The target was UPF0301 protein ENK55_05030 from Actinomycetota, possibly a single domain of it: MADERSTTGRTGPAVEGSTAGRLLVATPILRDPNFHRTVLLMLEHHEEGALGIVLNRMVDQPVVDLLPAWGPFLAAPGRVFVGGPVQPETAIGIGYRPDSTSDPTWPSVLDGVGLVDLGKEPEEFPDLERLRVFAGYAGWGPGQLEFELAAGSWFVLDGHLGDVFTPKPESLWEEVVGRQRSRVRLYLHHPVDPRMN

The starting nanobody, numbered sequentially along its chain, was: DVQLVESGGGVVQPGGSLRLSCVASGYTTPFSVEGWYRQAPGKEREKVAHIYLVGHTRYADSAKGRFTISRDESKNTVYLQMNSLRPEDTAAYYCRAQDEDTHDDYWGQGTLVTVSS

Co-folded model of the target and the binder:
């Protein structure tokens, strides 16, 4: 077994550091119907709790019917996504602003990705390139996420911009997990040291 | 491989016009969100204009009213019409596209615009 960086996302009973800006990917043990086969972007993770948003549960509700001013900026397919079971009536905007690194007043979660206040006018975000609208979010109380990580309920993986704004939510879990399984499979199938080829 | 090729740059006098073109080829996935950037000597690259998938456009303040971005989907080409050019518009102009699935950025090689008397 490679002793450096090799088995990323497959840690022992405790996870070091914050998961903010990373993906939480439901493992097969996670049976909660709110999170079965979900991929979440973690927005916050600190000692008082954690917040995340489910990326891959779309509903058949066009965002333009609810928020017409934001229509031009919507990532395909322009539908509402269910971000989680907490406050399901609350609309949450996640946007991509590639030039926002020079704006210290807008905290990005992942390079250029952050919350967009949907109560403002789109003109207040002149560099906004993509937007996805979520209903509700996922929340964890103090220690709760750490316990679930130790129990093996989640993989913690690096997030990619294409995951956040996926046009294919129904295949996201398989795509994210497949990236890891493919690397692991190549490693495991190599006769001497599959790590590299 | 995906390629973006700019053309239409040149030397013009102040008040003149140029039309830049950006042709995309070699892609196997849809591209969306086309934009034009420029970089003057000694300065950081800046966005000049952006065109969204549905045809909506946005412009930097320095370009508003003078520049127009447009797209011809039948030719997979994005244009930048630059009117009332000023010496401060002198720069290398680059087009930008993104892969709709991965959101990887692609850039052209650039085309030089020089505005001088």
């Amino acid at each position: 077994m490679a002793d450096e960086r090799s088995t990323t996302g497959r840690t022992g009973p405790a996870v070091e550091g914050s998961t903010a800006g990373r993906l939480l990917v439901a493992t097969p043990i996670l049976r909660d119907p709110n999170f079965h086969r979900t991929v979440l972007l973690m927005l916050e993770h600190h000692e008082e709790g954690a917040l995340g948003i489910v990326l891959n549960r779309m509903v058949d509700q066009p965002v333009v019917d609810l928020l017409p001013a934001w229509g031009p900026f919507l990532a395909a397919p322009g539908r509402v996504f269910v971000g989680g079971p907490v406050q399901p009536e609350t609309a949450i905007g996640i946007g991509y602003r590639p030039d926002s690194t020079s704006d210290p007043t807008w905290p990005s979660v992942l390079d250029g990705v952050g919350l967009v206040d949907l109560g403002k006018e789109p003109e207040e975000f002149p560099d906004l390139e993509r937007l996805r609208v979520f209903a509700g979010y996922a929340g964890w109380g103090p220690g709760q996420l750490e316990f679930e990580l130790a129990a093996g309920s989640w993989f913690v993986l690096d997030g990619h911009l294409g995951d956040v704004f996926t046009p294919k939510p129904e295949s996201l879990w398989e795509e994210v997990v497949g990236r890891q399984r493919s690397r692991v499979r190549l490693y495991l199938h190599h006769p001497v040291d599959p790590r590299m080829n | 491989d995906v390629q973006l090729v700019e053309s239409g740059g040149g030397v013009v006098q102040p008040g003149g016009s140029l039309r830049l073109s950006c042709v995309a080829s070699g892609y196997t996935t849809p591209f969306s969100v086309e934009g034009w950037y420029r970089q003057a000597p000694g300065k950081e690259r800046e966005k000049v204009a952006h065109i969204y998938l549905v045809g909506h456009t946005r412009y930097a303040d320095s370009a508003k009213g003078r520049f127009t971005i447009s797209r011809d989907e039948s030719k997979n080409t994005v244009y930048l019409q630059m009117n009332s050019l000023r010496p401060e518009d002198t720069a290398a102009y680059y087009c930008r596209a993104q892969d709709e699935d991965t959101h990887d950025d692609y850039w052209g090689q650039g085309t030089l615009v020089t505005v001088s008397s």

Every structure and binding effect here was predicted by evaluating computer-built interfaces, and none was measured.

## Step 1: Y52P and V54D

We began in the binder's CDR2. Tyr52 lay against target Phe73 and Glu129 and hydrogen-bonded to the backbone of target Leu128, while Val54 rested on target Pro72. Together, Y52P and V54D were predicted to weaken binding, so the starting design remained the incumbent.

The variant could not be placed reliably. Trading an aromatic ring for proline and putting a charge beside a nonpolar patch could each have hurt.

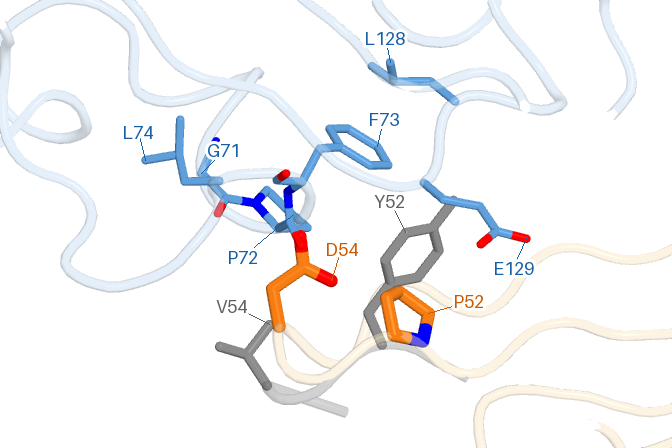
Y52P and V54D are laid onto the earlier pose near target Pro72, Phe73, Leu128 and Glu129, with old side chains gray, new ones orange and target residues blue. Dashes in these pictures mark polar contacts in a single prediction; the text counts only contacts that most of the models share.

## Step 2: L53R and H103F

Leu53 in CDR2 had no consistent partner. His103 in CDR3 hydrogen-bonded to target Arg130 and leaned on it and on neighboring Leu161 and Gly162. The two changes probably left the binder holding the target far more tightly, by prediction, and both entered the incumbent.

Phe103 gave up the hydrogen bond but additionally reached target Tyr96 and Phe165, suggesting that this largely nonpolar pocket preferred a hydrophobic ring. Arg53 found no regular partner here, though contacts shifted elsewhere and neither change was tested alone.

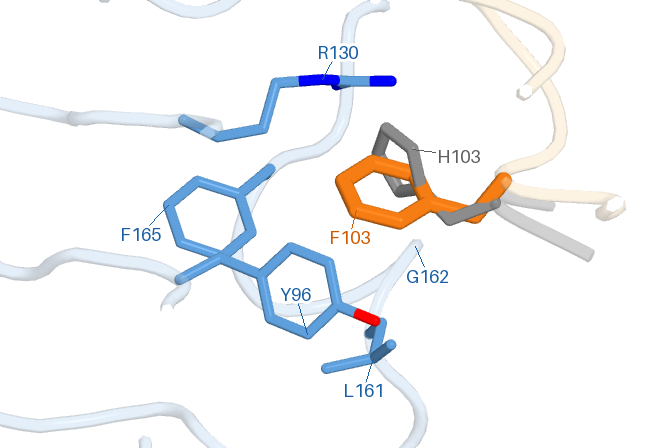
H103F is shown with target Tyr96, Arg130, Leu161, Gly162 and Phe165.

## Step 3: R58Y and E100W

Arg58 in CDR2 touched target Phe73 and hydrogen-bonded to the backbone at target Pro122 and Phe125. Glu100 in CDR3 bonded to target Arg130 through its own backbone. From what the model said, these changes likely diminished binding greatly, and both were dropped.

No convincing complex emerged. Tyrosine cannot reproduce arginine's fan of hydrogen-bond donors, although the bulky tryptophan may also have interfered.

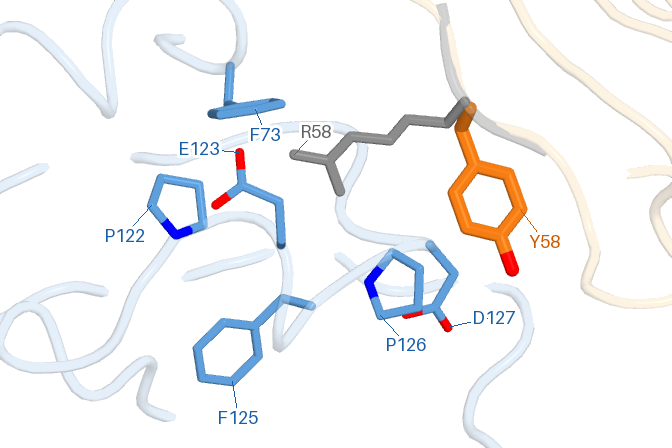
R58Y is laid onto the earlier pose beside target Phe73, Pro122, Phe125 and Pro126.

## Step 4: S32E and H56F

Ser32 in CDR1 touched and hydrogen-bonded to target Arg130, and His56 in CDR2 covered target Pro72 and Phe73. Changed this way, the binder was expected to bind much less strongly, so the incumbent stayed.

Phe56 kept the same partners. Glu32 still touched Arg130 but lost the hydrogen bond and formed no salt bridge, and binder Tyr37 let go of target Asp99. Perhaps a longer, acidic side chain fitted poorly at position 32.

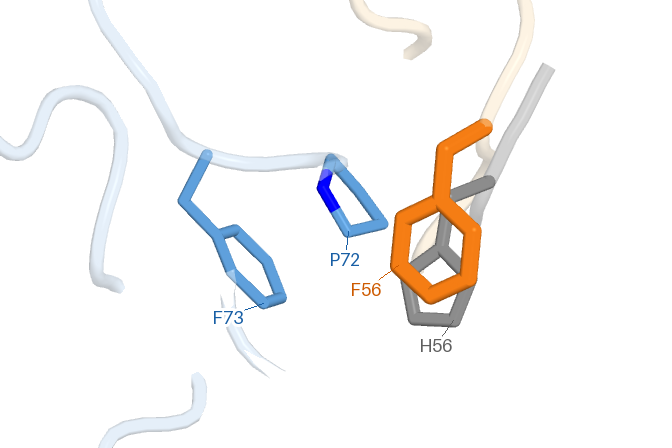
H56F is shown beside target Pro72 and Phe73.

## Step 5: H50F and Q98N

His50 in CDR2 lay against target Asp127, while Gln98 in CDR3 only grazed target Tyr96, Glu129 and Arg130. Predicted affinity for the H50F, Q98N variant went up, and it became the incumbent.

Phe50 settled against target Glu129, and Asn98 hydrogen-bonded to Arg130. The shorter amide may have been better placed for that bond, but either change could have contributed.

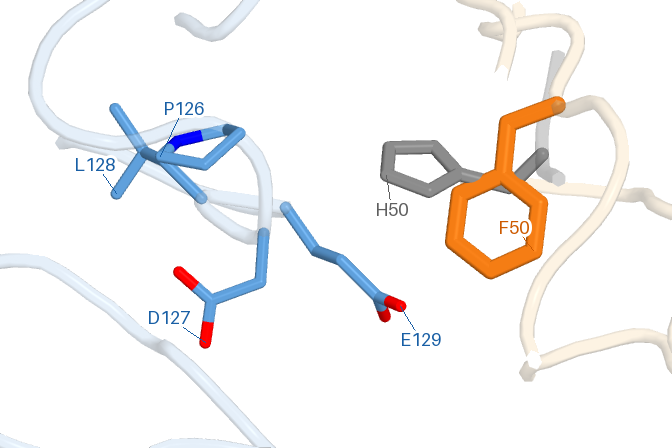
H50F is shown with target Pro126, Asp127, Leu128 and Glu129.

## Step 6: V54T and H56Y

Back in CDR2, Val54 touched target Pro72, and His56 touched both Pro72 and Phe73. V54T and H56Y made computed binding stronger, and both were kept.

Threonine, shaped much like valine, preserved the contact and added a hydrogen bond to Pro72's backbone. Tyr56 offered the same target residues a larger ring. Since phenylalanine had also kept those contacts, this result pointed further toward Glu32 as the trouble in step 4.

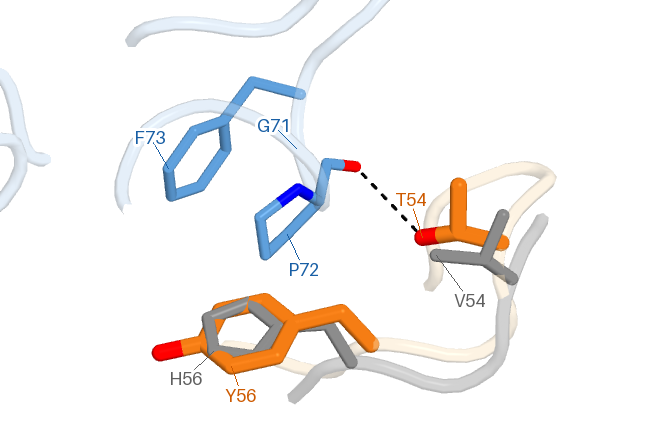
H56Y and V54T are shown against target Gly71, Pro72 and Phe73.

## Step 7: T54S and D105G

Thr54 both touched and hydrogen-bonded to target Pro72, whereas Asp105 in CDR3 had no regular partner. The pair was predicted to weaken binding to the target and was set aside.

Ser54 retained both interactions, and Gly105 stayed uninvolved. Elsewhere, binder Tyr37 gained a hydrogen bond to target Glu129, but binder Lys47 lost its salt bridge to target Asp99, and binder Asn98 its bond to target Arg130. Glycine may have loosened CDR3, or threonine's methyl group may have mattered.

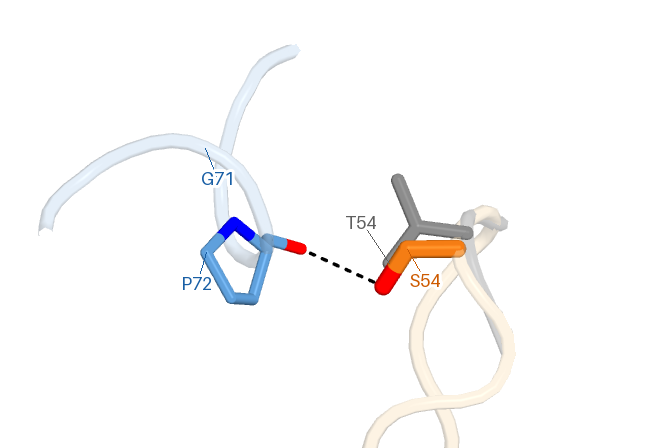
T54S is shown beside target Gly71 and Pro72.

## Step 8: E34Y and T102N

Glu34 in CDR1 formed a salt bridge with target Arg130, while sitting near the like charge of target Glu129. Thr102 in CDR3 made no lasting contact. In the modelling, these changes probably left the binder attached less tightly, and neither was retained.

Neither new side chain engaged the target consistently. The salt bridge was apparently worth more than relief from the nearby repulsion.

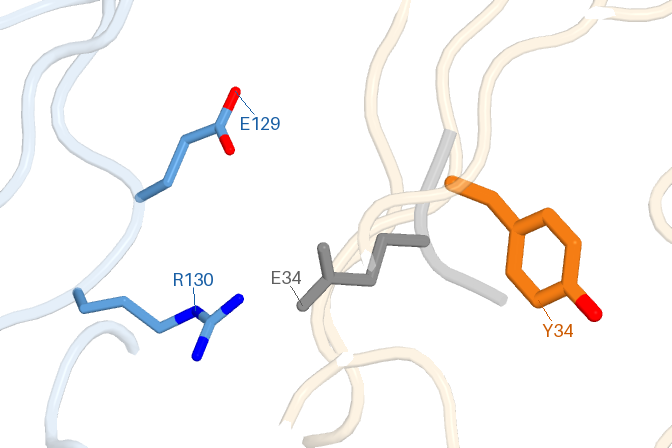
E34Y is shown with target Glu129 and Arg130.

## Step 9: R96K and T102N

T102N appeared again at that unengaged position, now alongside a change to binder Arg96, which formed a salt bridge from CDR3 to target Glu129. According to the model, the combination likely had little effect on binding, so the incumbent stood.

Lys96 kept the bridge, suggesting that either positive side chain could serve. Asn102 again found no partner and seemed harmless, making E34Y the likelier cause of the previous loss.

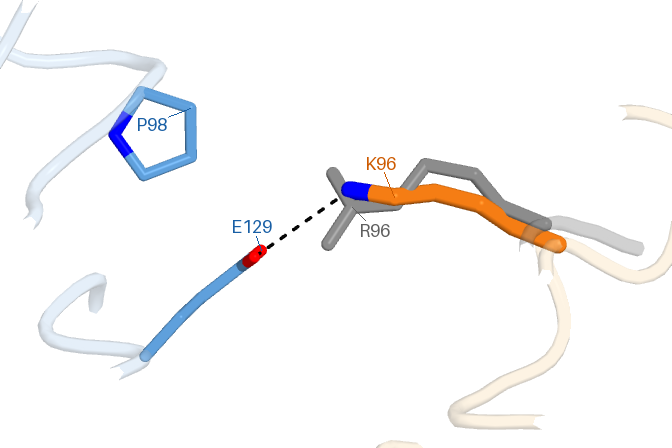
R96K is shown with target Pro98 and Glu129.

## Step 10: F50N and F103D

Binder Phe50 rested on target Glu129, and Phe103 occupied the pocket around target Leu161 and Phe165. With both rings replaced, the binder was expected to bind far less strongly, and the changes were discarded.

The model found no dependable arrangement. Burying aspartate among nonpolar groups would be costly, though Asn50 may have shared the blame.

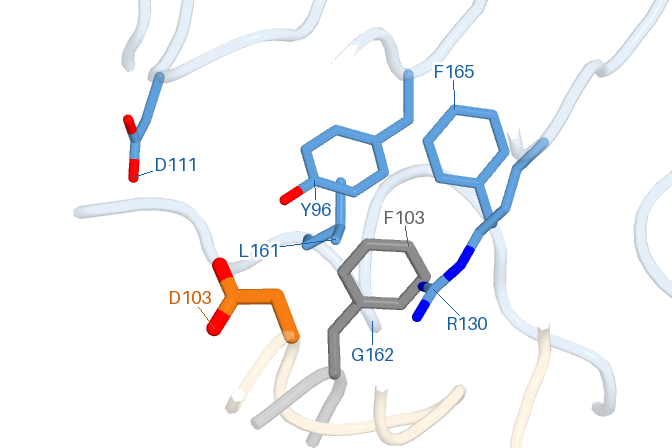
F103D is shown with target Tyr96, Asp111, Arg130, Leu161, Gly162 and Phe165.

## Step 11: F50N and R58L

Here Phe50, lying on target Glu129, changed along with Arg58, which touched target Phe73 and Pro126 and hydrogen-bonded to the backbone at Pro122, Phe125 and Pro126. Predicted affinity for this variant went down sharply, leaving the incumbent in place.

Asn50 merely brushed the target, and Leu58 kept only the Pro126 contact, as its side chain cannot donate hydrogen bonds. Binder Lys47 also left target Glu129 for Pro126 and Asp127. Losing arginine's backbone grip plausibly mattered, as in step 3, but so might the smaller residue at 50.

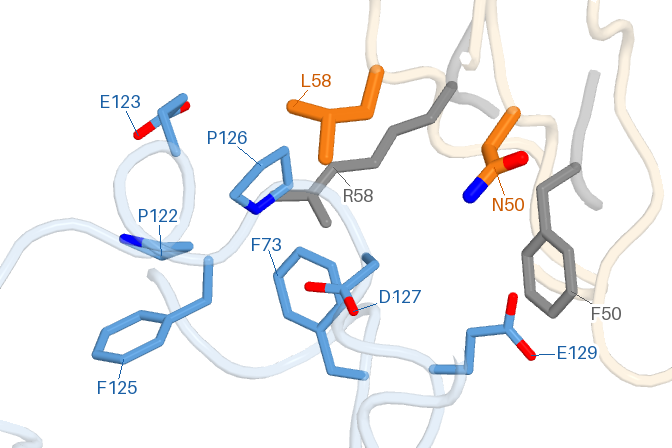
R58L and F50N are shown with target Phe73, Pro122, Phe125, Pro126 and Glu129.

## Step 12: V33L and F50H

Val33 in CDR1 had no persistent target contact, while Phe50 still leaned on target Glu129. V33L and the return to histidine made modelled binding stronger, giving us a new incumbent.

His50 kept the Glu129 contact, and Leu33 made none consistently. The gains appeared elsewhere: binder Arg53 reached target Ala75, and binder Asp101 touched and hydrogen-bonded to target His160. The loops may have settled differently, since the changed residues' own contacts did not explain the result.

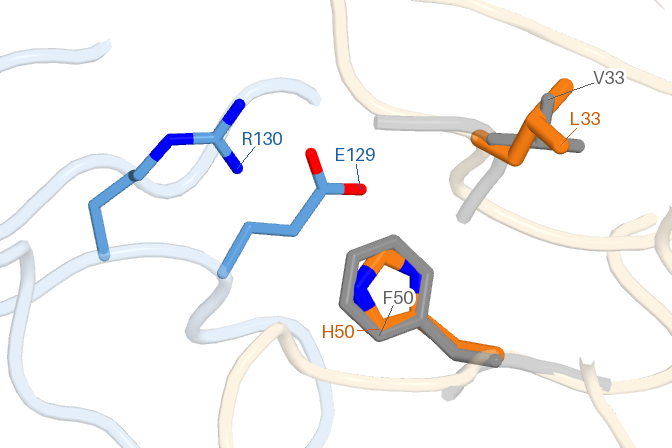
F50H and V33L are shown near target Glu129 and Arg130.

## Step 13: R96Y and F103P

In CDR3, binder Arg96 paired with target Glu129, and Phe103 filled its pocket beside target Arg130. R96Y and F103P were predicted to weaken binding severely and were not carried forward.

No trustworthy pose was found. The likely reasons were the missing positive charge and proline's small, backbone-constraining ring, in unknown proportions.

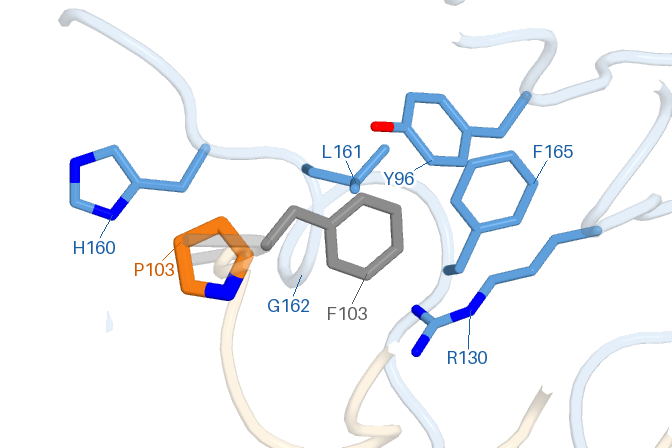
F103P is shown with target Tyr96, Arg130, His160, Leu161, Gly162 and Phe165.

## Step 14: Y52M and R53L

Binder Tyr52 contacted target Phe73, Leu128 and Glu129, hydrogen-bonding to Leu128's backbone. Arg53 by now lay along target Ala75 and Ala76 and bonded to Leu74's backbone. The model suggested that these changes probably left a looser-binding nanobody, so the incumbent held.

Met52 kept Phe73 and Glu129 but lost Leu128, and Leu53 turned toward target Arg130. Binder Arg58 picked up a bond to Leu128's backbone, apparently too little to offset the lost polar contacts.

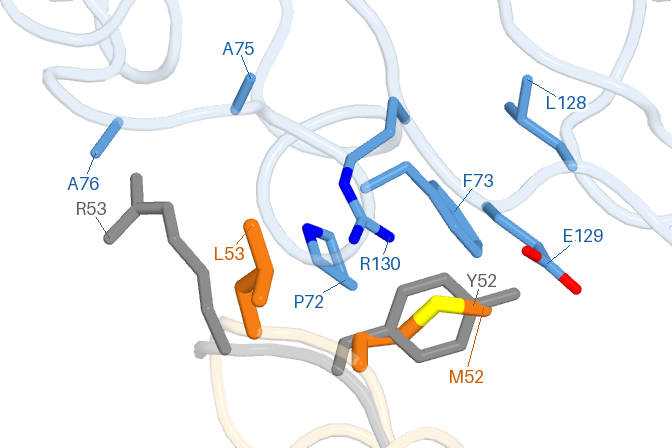
Y52M and R53L are shown with target Phe73, Ala75, Ala76, Leu128, Glu129 and Arg130.

## Step 15: R53V and N98D

Binder Arg53 held the target loop from Leu74 to Ala76, and binder Asn98 hydrogen-bonded to target Arg130. From what the model said, R53V with N98D likely diminished binding, and neither change was kept.

Val53 scarcely reached the loop. Asp98 gained a salt bridge to Arg130 and touched target Leu161, but it also sat near negatively charged target Glu129. That repulsion, the lost arginine, or both may have outweighed the gain.

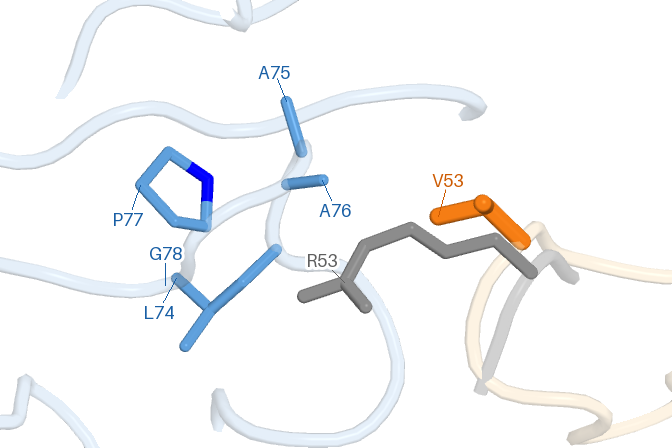
R53V is shown beside target Leu74, Ala75 and Ala76.

## What this target wanted

The best design came from step 12 and carried V33L, L53R, V54T, H56Y, Q98N and H103F. Its interface was confidently modelled, and it was predicted to bind far better than the start.

Its sequence was: DVQLVESGGGVVQPGGSLRLSCVASGYTTPFSLEGWYRQAPGKEREKVAHIYRTGYTRYADSAKGRFTISRDESKNTVYLQMNSLRPEDTAAYYCRANDEDTFDDYWGQGTLVTVSS

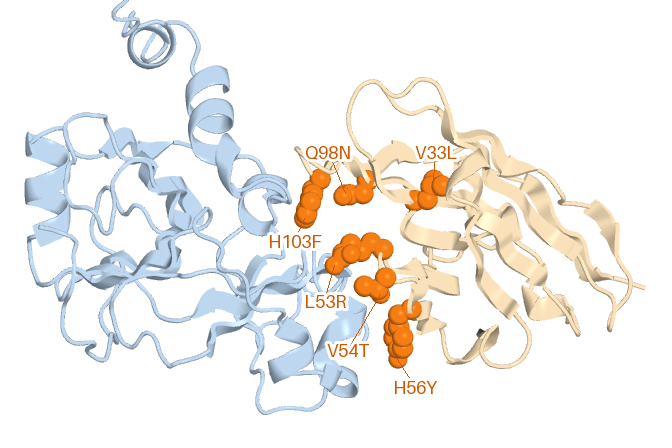
The final complex is shown with the target pale blue, the binder pale orange and side chains differing from the start as orange spheres.

Changes always came in pairs, so these preferences remained inferences. In CDR3, the predictions favored a hydrophobic ring at 103, for the pocket formed by target Tyr96, Arg130, Leu161, Gly162 and Phe165. Nearby, binder Asp101 engaged target His160 and Arg179.

In CDR2, they favored tyrosines at 52 and 56 against target Phe73, threonine at 54 against target Pro72, and arginines at 53 and 58 to hydrogen-bond with the target's backbone. Position 50 accepted histidine or phenylalanine.

Around target Glu129 and Arg130, they favored complementary charges: binder Lys47 and arginine or lysine at 96 for the glutamate, and binder Glu34 with neutral Asn98 for the arginine.

The predictions argued against proline at binder positions 52 or 103, acids at 32, 54, 98 or 103, asparagine at 50, and giving up the charged side chains at 34, 53, 58 or 96.